Designing a minibinder against an actinomycete MerR regulator

An arginine projects from a helix of the target, a DNA-binding transcriptional regulator of the MerR family from Actinomycetes, and both acidic and hydrophobic side chains of a 66-residue minibinder gather around it. All structures and outcomes here are computed predictions, and none has been checked by experiment.

Target sequence: MHGHPDELSIGELSRQTGVSVRALRHYESTGLLDAVRTTAGHRRFRRADVETVRRVKLFLAAGLPLAVVDKIIDCFEDGGAQLHPCVLDHLRSHAEAVCARLEALDEQRDALRLLEELVSPAAQPARAPVGTGPPAHGAGPEAPRSASPLIS

Starting binder: GKTEEEERDDKEEKVDDAFWELYLKNGGNVTFEDLEKLADEFDLNASDEEKREIFAELMKIFEKYQ

The predicted pose of the binder on its target:
């Protein structure tokens, strides 16, 4: 029995979590959140629901679909800070998929870099670099350039 | 009693719930026309622009279940 006075309206829950009211209504309708209703039918949530919604946002930011999050949320019935072991299999499976995607993106990036080298003059043989001795150019302003400032 | 805003919220909730059921039934294959039909069924008096915003938001929410 929840005996404490920390009830939140759906608007207050939305404001505190940054999740839209429409998304919160859907979470409640699919069982991710439980609301009690006032006699007028208005939804009331508990202070603990703020943390539940924040956890859902974190899982979604990690790329887990809500269907997986729904299964994981039952592992947090206590609201504890620790993940139940059943969550680990879901997280590990998802992390493996993310790693595979990263490898594919790295390969794509490498292919793009090779294509850029076909256009870049840097892929051509360069003349041997001149020495790096002290500059002899105390001599001359570049014709200044042009103007400006220095500018270079 | 309910206000006009509360009655509209109730109708939107019914539309959202029915659209979710259709989304699940059709394997995610739903259209804006499907939402329009549900809005008419539940007597949700929304402009075309409002219905398109609802559709876009619901699709973003529902797609996260996949």
């Amino acid at each position: 029995m929840h005996g404490h006075p920390d009830e939140l309206s759906i608007g207050e829950l939305s404001r505190q979590t940054g999740v839209s009211v429409r998304a919160l209504r859907h979470y409640e309708s699919t069982g991710l959140l439980d609301a009690v209703r006032t006699t007028a039918g208005h939804r009331r949530f508990r202070r603990a629901d703020v943390e539940t919604v924040r956890r859902v946002k974190l899982f979604l930011a990690a790329g887990l679909p809500l269907a997986v999050v729904d299964k994981i949320i039952d592992c947090f019935e206590d609201g504890g800070a620790q993940l139940h072991p059943c969550v680990l299999d879901h997280l590990r499976s998802h992390a493996e998929a993310v790693c595979a995607r990263l490898e594919a993106l790295d390969e794509q990036r490498d292919a793009l870099r090779l294509l850029e080298e076909l256009v870049s003059p840097a892929a051509q043989p360069a003349r041997a670099p001149v020495g790096t001795g002290p500059p002899a150019h105390g001599a001359g302003p570049e014709a200044p350039r042009s103007a400006s400032p220095l500018i270079s | 009693g309910k206000t006009e805003e509360e009655e509209r919220d109730d109708k939107e909730e019914k539309v959202d719930d029915a659209f979710w059921e259709l989304y699940l039934k059709n394997g995610g294959n739903v259209t804006f026309e499907d939402l329009e039909k549900l809005a008419d069924e539940f007597d949700l008096n929304a402009s075309d622009e409002e219905k398109r915003e609802i559709f876009a938001e619901l699709m973003k929410i529902f797609e996260k279940y996949q």

The arginine is the target's R22. In the starting model, the binder's E12, D16 and E57 form salt bridges with it, while I54, L58 and I61 lie against it. The binder's first helix also reaches a basic patch made of the target's R25, R37 and R43, with H42 nearby. The end of its third helix, together with W20, covers a less charged surface that includes the target's H26, T30, L60 and L66. Each round makes one or more replacements in the template, meaning the best design so far, and is judged against it.

Round 1 makes the replacement E57T, and the modelled interface deteriorates. In the binder's third helix, E57 hydrogen-bonds to the target's S20 and forms a salt bridge with R22. Threonine still rests against R22 but makes neither polar interaction, which suggests that the position needs the reach and charge of glutamate. The template keeps E57.

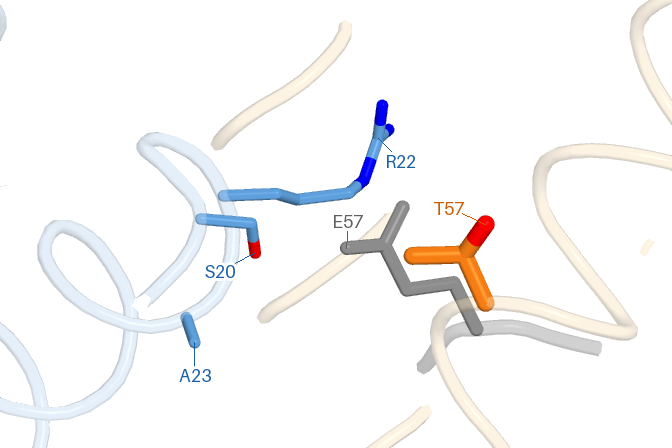
E57T beside the target's S20, R22 and A23, with the old side chain in gray, the new one in orange and target residues in blue. Dashes in these pictures mark polar contacts in a single prediction; some don't hold up in repeat predictions, and the text doesn't count them.

Round 2 combines W20F with I61T, and the modelled interface deteriorates sharply. In the template, W20 of the first helix covers the target's H26 and T30, and I61 of the third sits against R22, A23 and H26. The variant has no reliable placement on the target, so its contacts cannot be read. Both replacements shrink a nonpolar surface next to H26, a plausible cause, but their effects cannot be separated. Neither is kept.

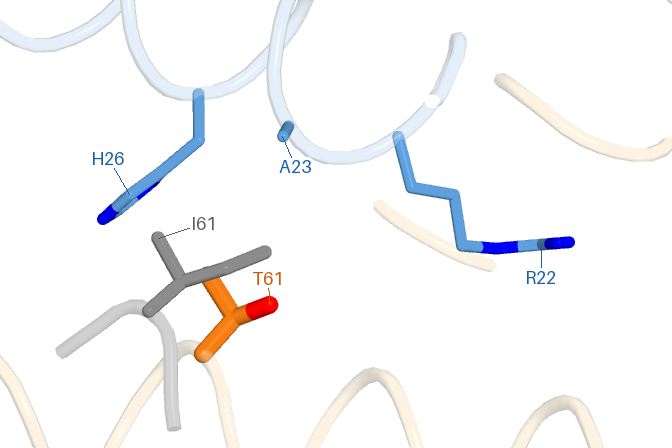
I61T with the target's R22, A23 and H26.

With D16R and D17W in round 3, the modelled interface again deteriorates severely. The binder's D16 pairs with the target's R22 and R25, whereas D17 only grazes S29. No dependable bound arrangement emerges for the variant. An arginine at 16 would face two like charges and is the natural suspect, although the bulky tryptophan at 17 may also contribute. Both aspartates stay.

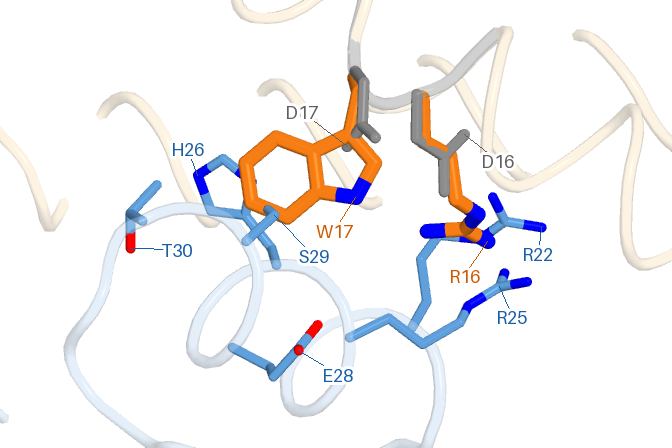
D16R and D17W, with the variant laid onto the earlier design's pose, near the target's R22, R25, H26, E28, S29 and T30.

D9E, in round 4, leaves the modelled interface essentially unchanged. Aspartate and glutamate at this first-helix position both just brush the target's R25, so the extra length adds no firm contact. Elsewhere, the binder's E13 loses its salt bridge to the target's R37 at no evident cost. The template stays as it is.

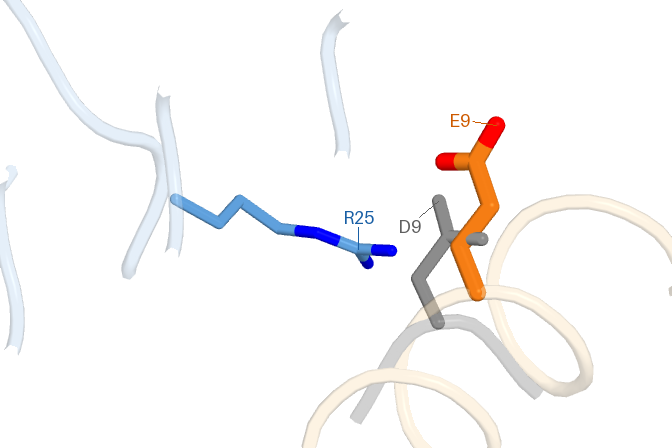
D9E next to the target's R25.

Round 5 pairs W20M with Y65V, and the result is a large deterioration of the modelled interface. The binder's W20 and Y65 both lie on the target's H26 and T30, and Y65 also touches L66 and hydrogen-bonds to T30. The variant cannot be positioned with confidence. Removing both aromatic side chains probably uncovers much of this surface, though the share due to each is unknown. The pair is discarded.

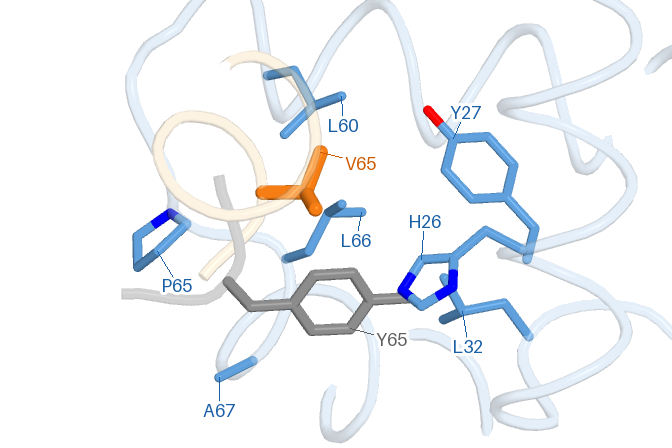
Y65V, with the variant laid onto the earlier design's pose, among the target's H26, Y27, L32, L60, P65, L66 and A67.

In round 6 the replacement is E6F, and the modelled interface holds about steady. Near the start of the binder's first helix, E6 hydrogen-bonds to the target's H42, and phenylalanine leans on the same histidine instead. A polar contact and a nonpolar one appear to be worth about the same at this edge of the site. E6 remains.

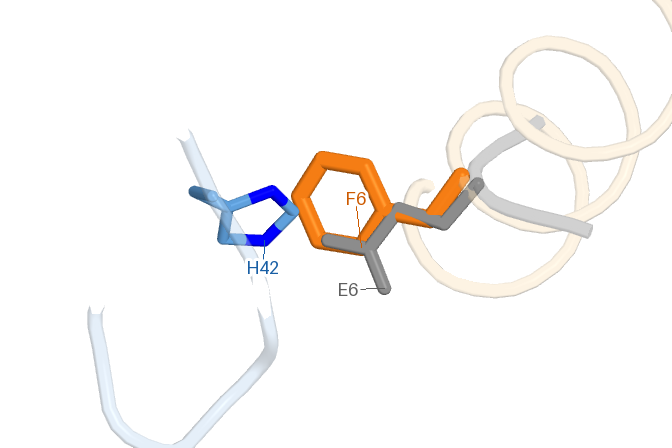
E6F beside the target's H42.

Round 7 tries E13D, with little change in the modelled interface. The binder's E13 forms salt bridges with the target's R37 and R43. The shorter aspartate keeps R43 and takes R25 in place of R37, while the binder's E6 now also packs against H42. With several flexible arginines close together, an acid of either length seems able to find partners. The replacement is not adopted.

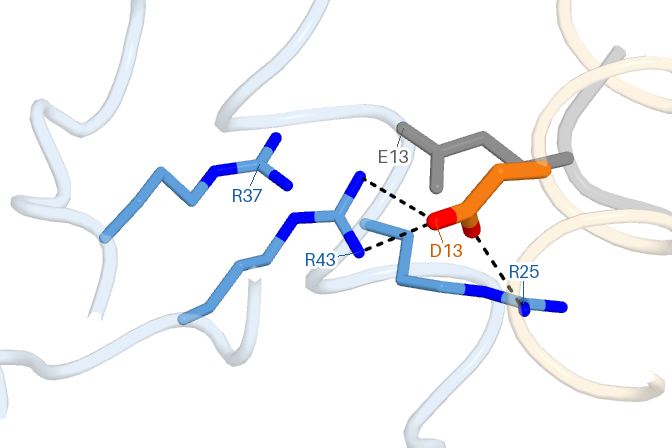
E13D with the target's R25, R37 and R43.

After E13V and L58I in round 8, the modelled interface deteriorates heavily. Valine removes the binder's charge facing the target's R37 and R43, and isoleucine moves the branch point of a side chain that lies against R22. Both also favor helices less than the residues they replace. The prediction settles on no trustworthy complex, and either replacement could be responsible. The template is unchanged.

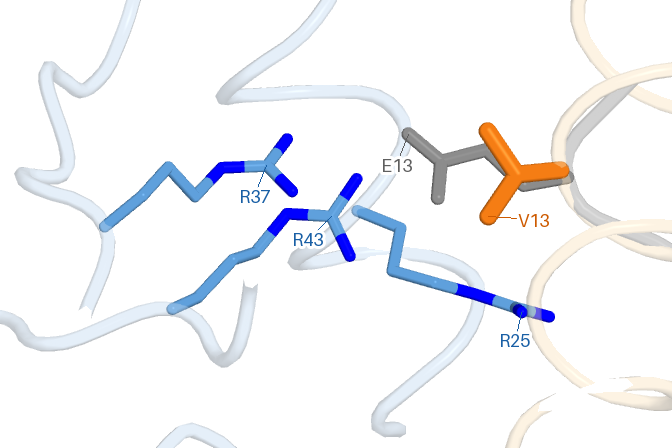
E13V, with the variant laid onto the earlier design's pose, near the target's R25, R37 and R43.

Round 9 introduces D9Y and D17S, and the modelled interface deteriorates steeply. The binder's D9 and D17 make only glancing contact with the target's R25 and S29, yet the variant has no convincing placement. Such light contacts do not explain the result. One possibility is that losing two negative charges weakens the predicted attraction to the basic surface, and another is that tyrosine crowds it. Both replacements are dropped.

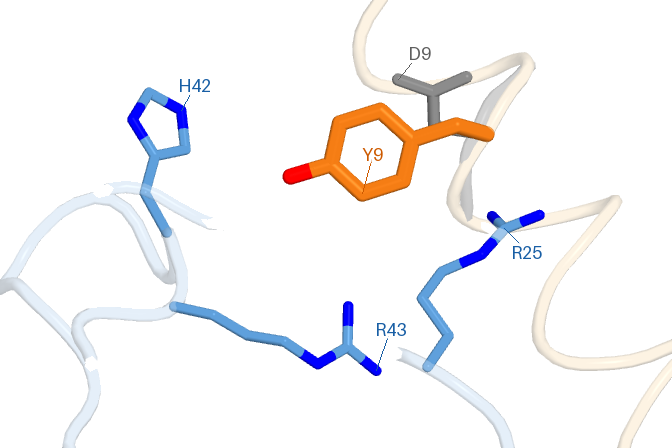
D9Y, with the variant laid onto the earlier design's pose, near the target's R25, H42 and R43.

The modelled interface deteriorates with I61L in round 10. Leucine touches the same target residues as isoleucine, namely R22, A23 and H26, so the contacts alone give no explanation. The two side chains are equal in size but branch differently, and isoleucine may simply fit this spot more closely. I61 stays.

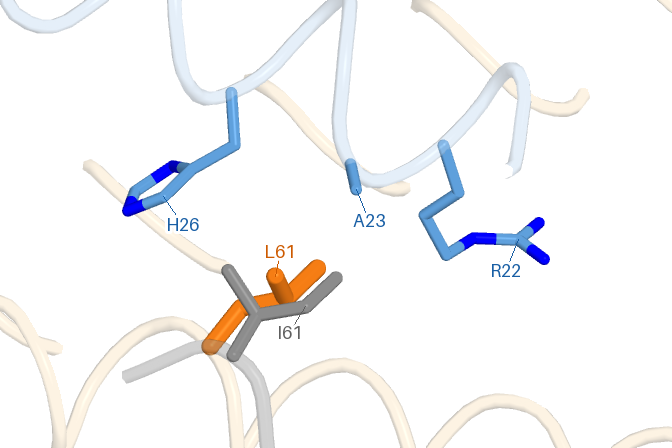
I61L against the target's R22, A23 and H26.

Round 11 brings E6K together with F62M, and the modelled interface deteriorates. Lysine at binder position 6 rests on the target's H42 without the hydrogen bond that glutamate makes. In the third helix, F62 packs against the target's H26, whereas methionine makes no lasting contact with the target. Since position 6 tolerates phenylalanine, the lost ring at 62 is a likely cause, but a positive charge near the basic patch could also hurt. Neither is carried forward.

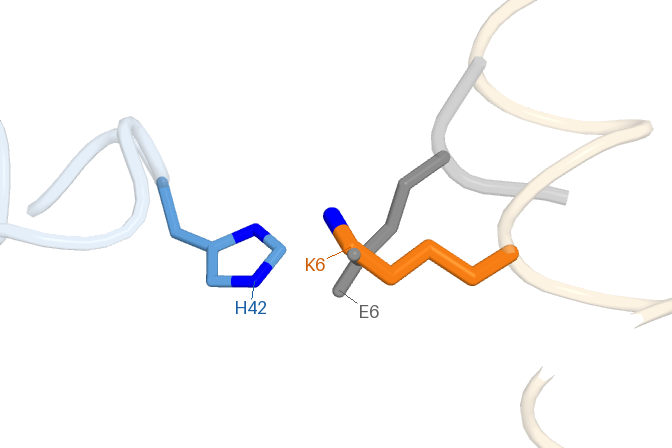
E6K beside the target's H42.

Round 12 makes K64Q, and the modelled interface improves. Near the binder's C terminus, K64 lies against the target's L60 and L66, and its backbone hydrogen-bonds to that of L66. Glutamine preserves all of this and adds a hydrogen bond to the target's Y27. A neutral amide may also sit more comfortably among leucines than a charged amine does. The salt bridge from the binder's E13 to the target's R37 disappears, without preventing the gain. This variant becomes the template.

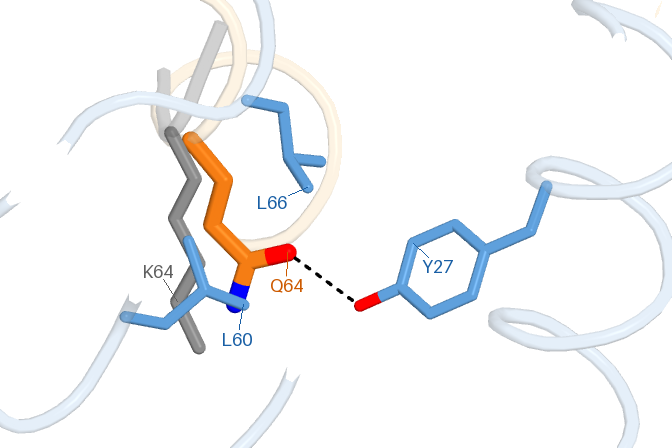
K64Q with the target's Y27, L60 and L66.

E13D and F62L follow in round 13, where the modelled interface deteriorates greatly. The binder's D13 keeps the salt bridge to the target's R43 and adds one to R37, but L62 scarcely reaches H26, which F62 packs against. E13D alone is neutral in round 7, so the evidence points toward F62L, although that comparison uses the earlier template. Both are set aside.

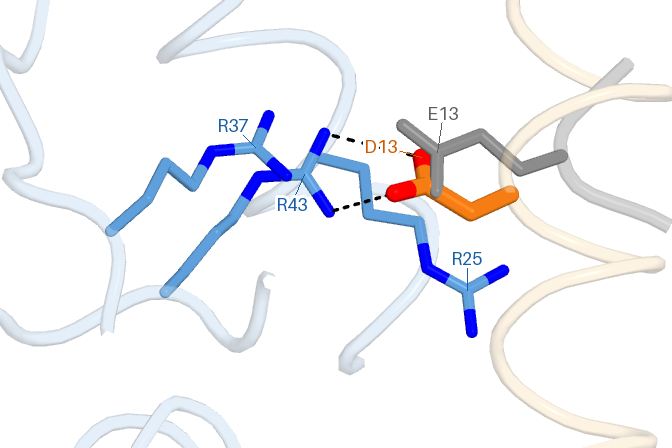
E13D near the target's R25, R37 and R43.

Round 14 joins D9E to F19M, and the modelled interface improves. In this template the binder's D9 has a hydrogen bond to the target's R25 involving the backbone, while E9 only skims that arginine. Position 19, also in the first helix, has no steady contact with the target as either phenylalanine or methionine. The contacts therefore do not account for the gain. D9E is neutral on the starting design, so methionine might help by adjusting the binder's own packing, but F19M is never tested alone. Both replacements enter the template.

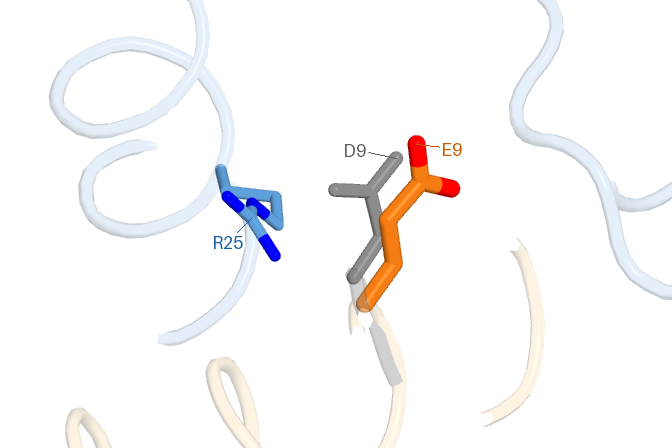
D9E beside the target's R25.

With Y65K in round 15, the modelled interface deteriorates drastically. Lysine keeps contact with the target's H26 but loses the tyrosine's packing on T30 and L66 and its hydrogen bond to T30. The loss spreads, as the binder's W20 leaves H26 and T30 and its F62 leaves H26. The tyrosine thus appears to hold the whole aromatic cluster in place on the target. Y65 is retained.

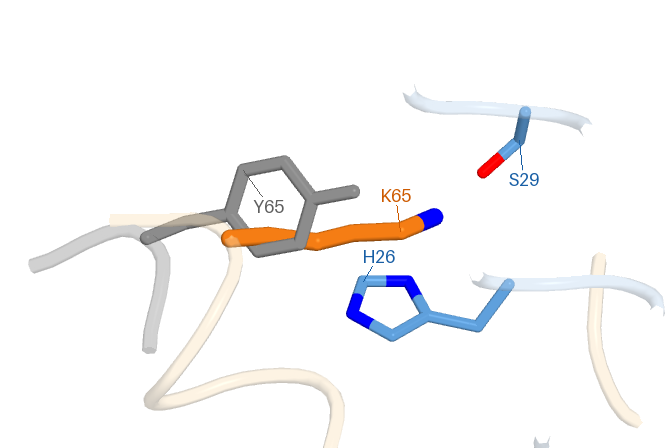
Y65K, with the old binder laid onto the new pose, near the target's H26 and S29.

Round 16 applies Q64K, and the modelled interface deteriorates. Lysine keeps the packing against the target's L60 and L66 and the backbone hydrogen bond, but the bond to Y27 is gone. This mirrors round 12 and shows that the preference for glutamine persists with E9 and M19 in the binder. The template keeps Q64.

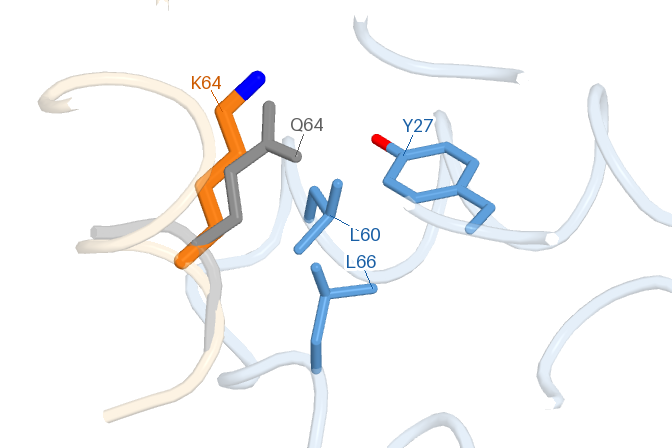
Q64K with the target's Y27, L60 and L66.

The best design overall is the template from round 14, which carries D9E, F19M and K64Q. Its modelled interface is much improved over the start and is predicted with confidence.

Final binder: GKTEEEEREDKEEKVDDAMWELYLKNGGNVTFEDLEKLADEFDLNASDEEKREIFAELMKIFEQYQ

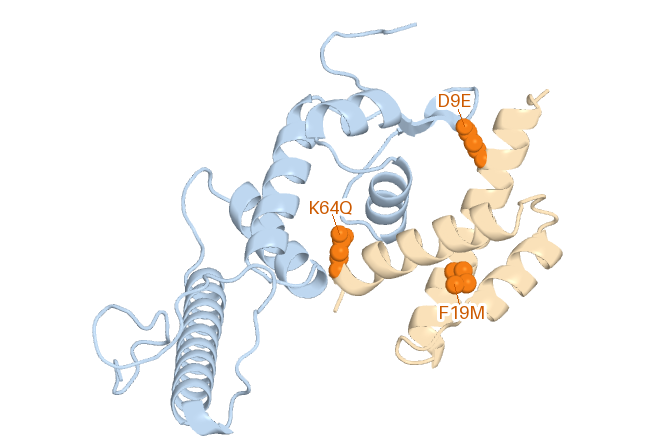
The whole final complex, with the target in pale blue, the binder in pale orange and the side chains that differ from the start as orange spheres.

The predictions favor a binder that surrounds the target's R22 with acids at 12, 16 and 57 and hydrophobic side chains at 54, 58 and 61. Of these, only 57 and 61 are tested singly, with glutamate preferred to threonine and isoleucine to leucine. Over the target's H26 and T30 they favor the aromatic group of W20, F62 and Y65, with the clearest evidence for Y65. At binder position 64 they favor glutamine, which lies against the target's L60 and L66 and hydrogen-bonds to Y27. There is more freedom toward the basic patch, where either acid serves at 9 and 13 and position 6 accepts glutamate or phenylalanine. The changes to avoid, on these predictions, are lysine at 64 or 65 and, judging from combined replacements, shrinking the aromatic side chains around H26 or removing negative charge opposite the target's arginines.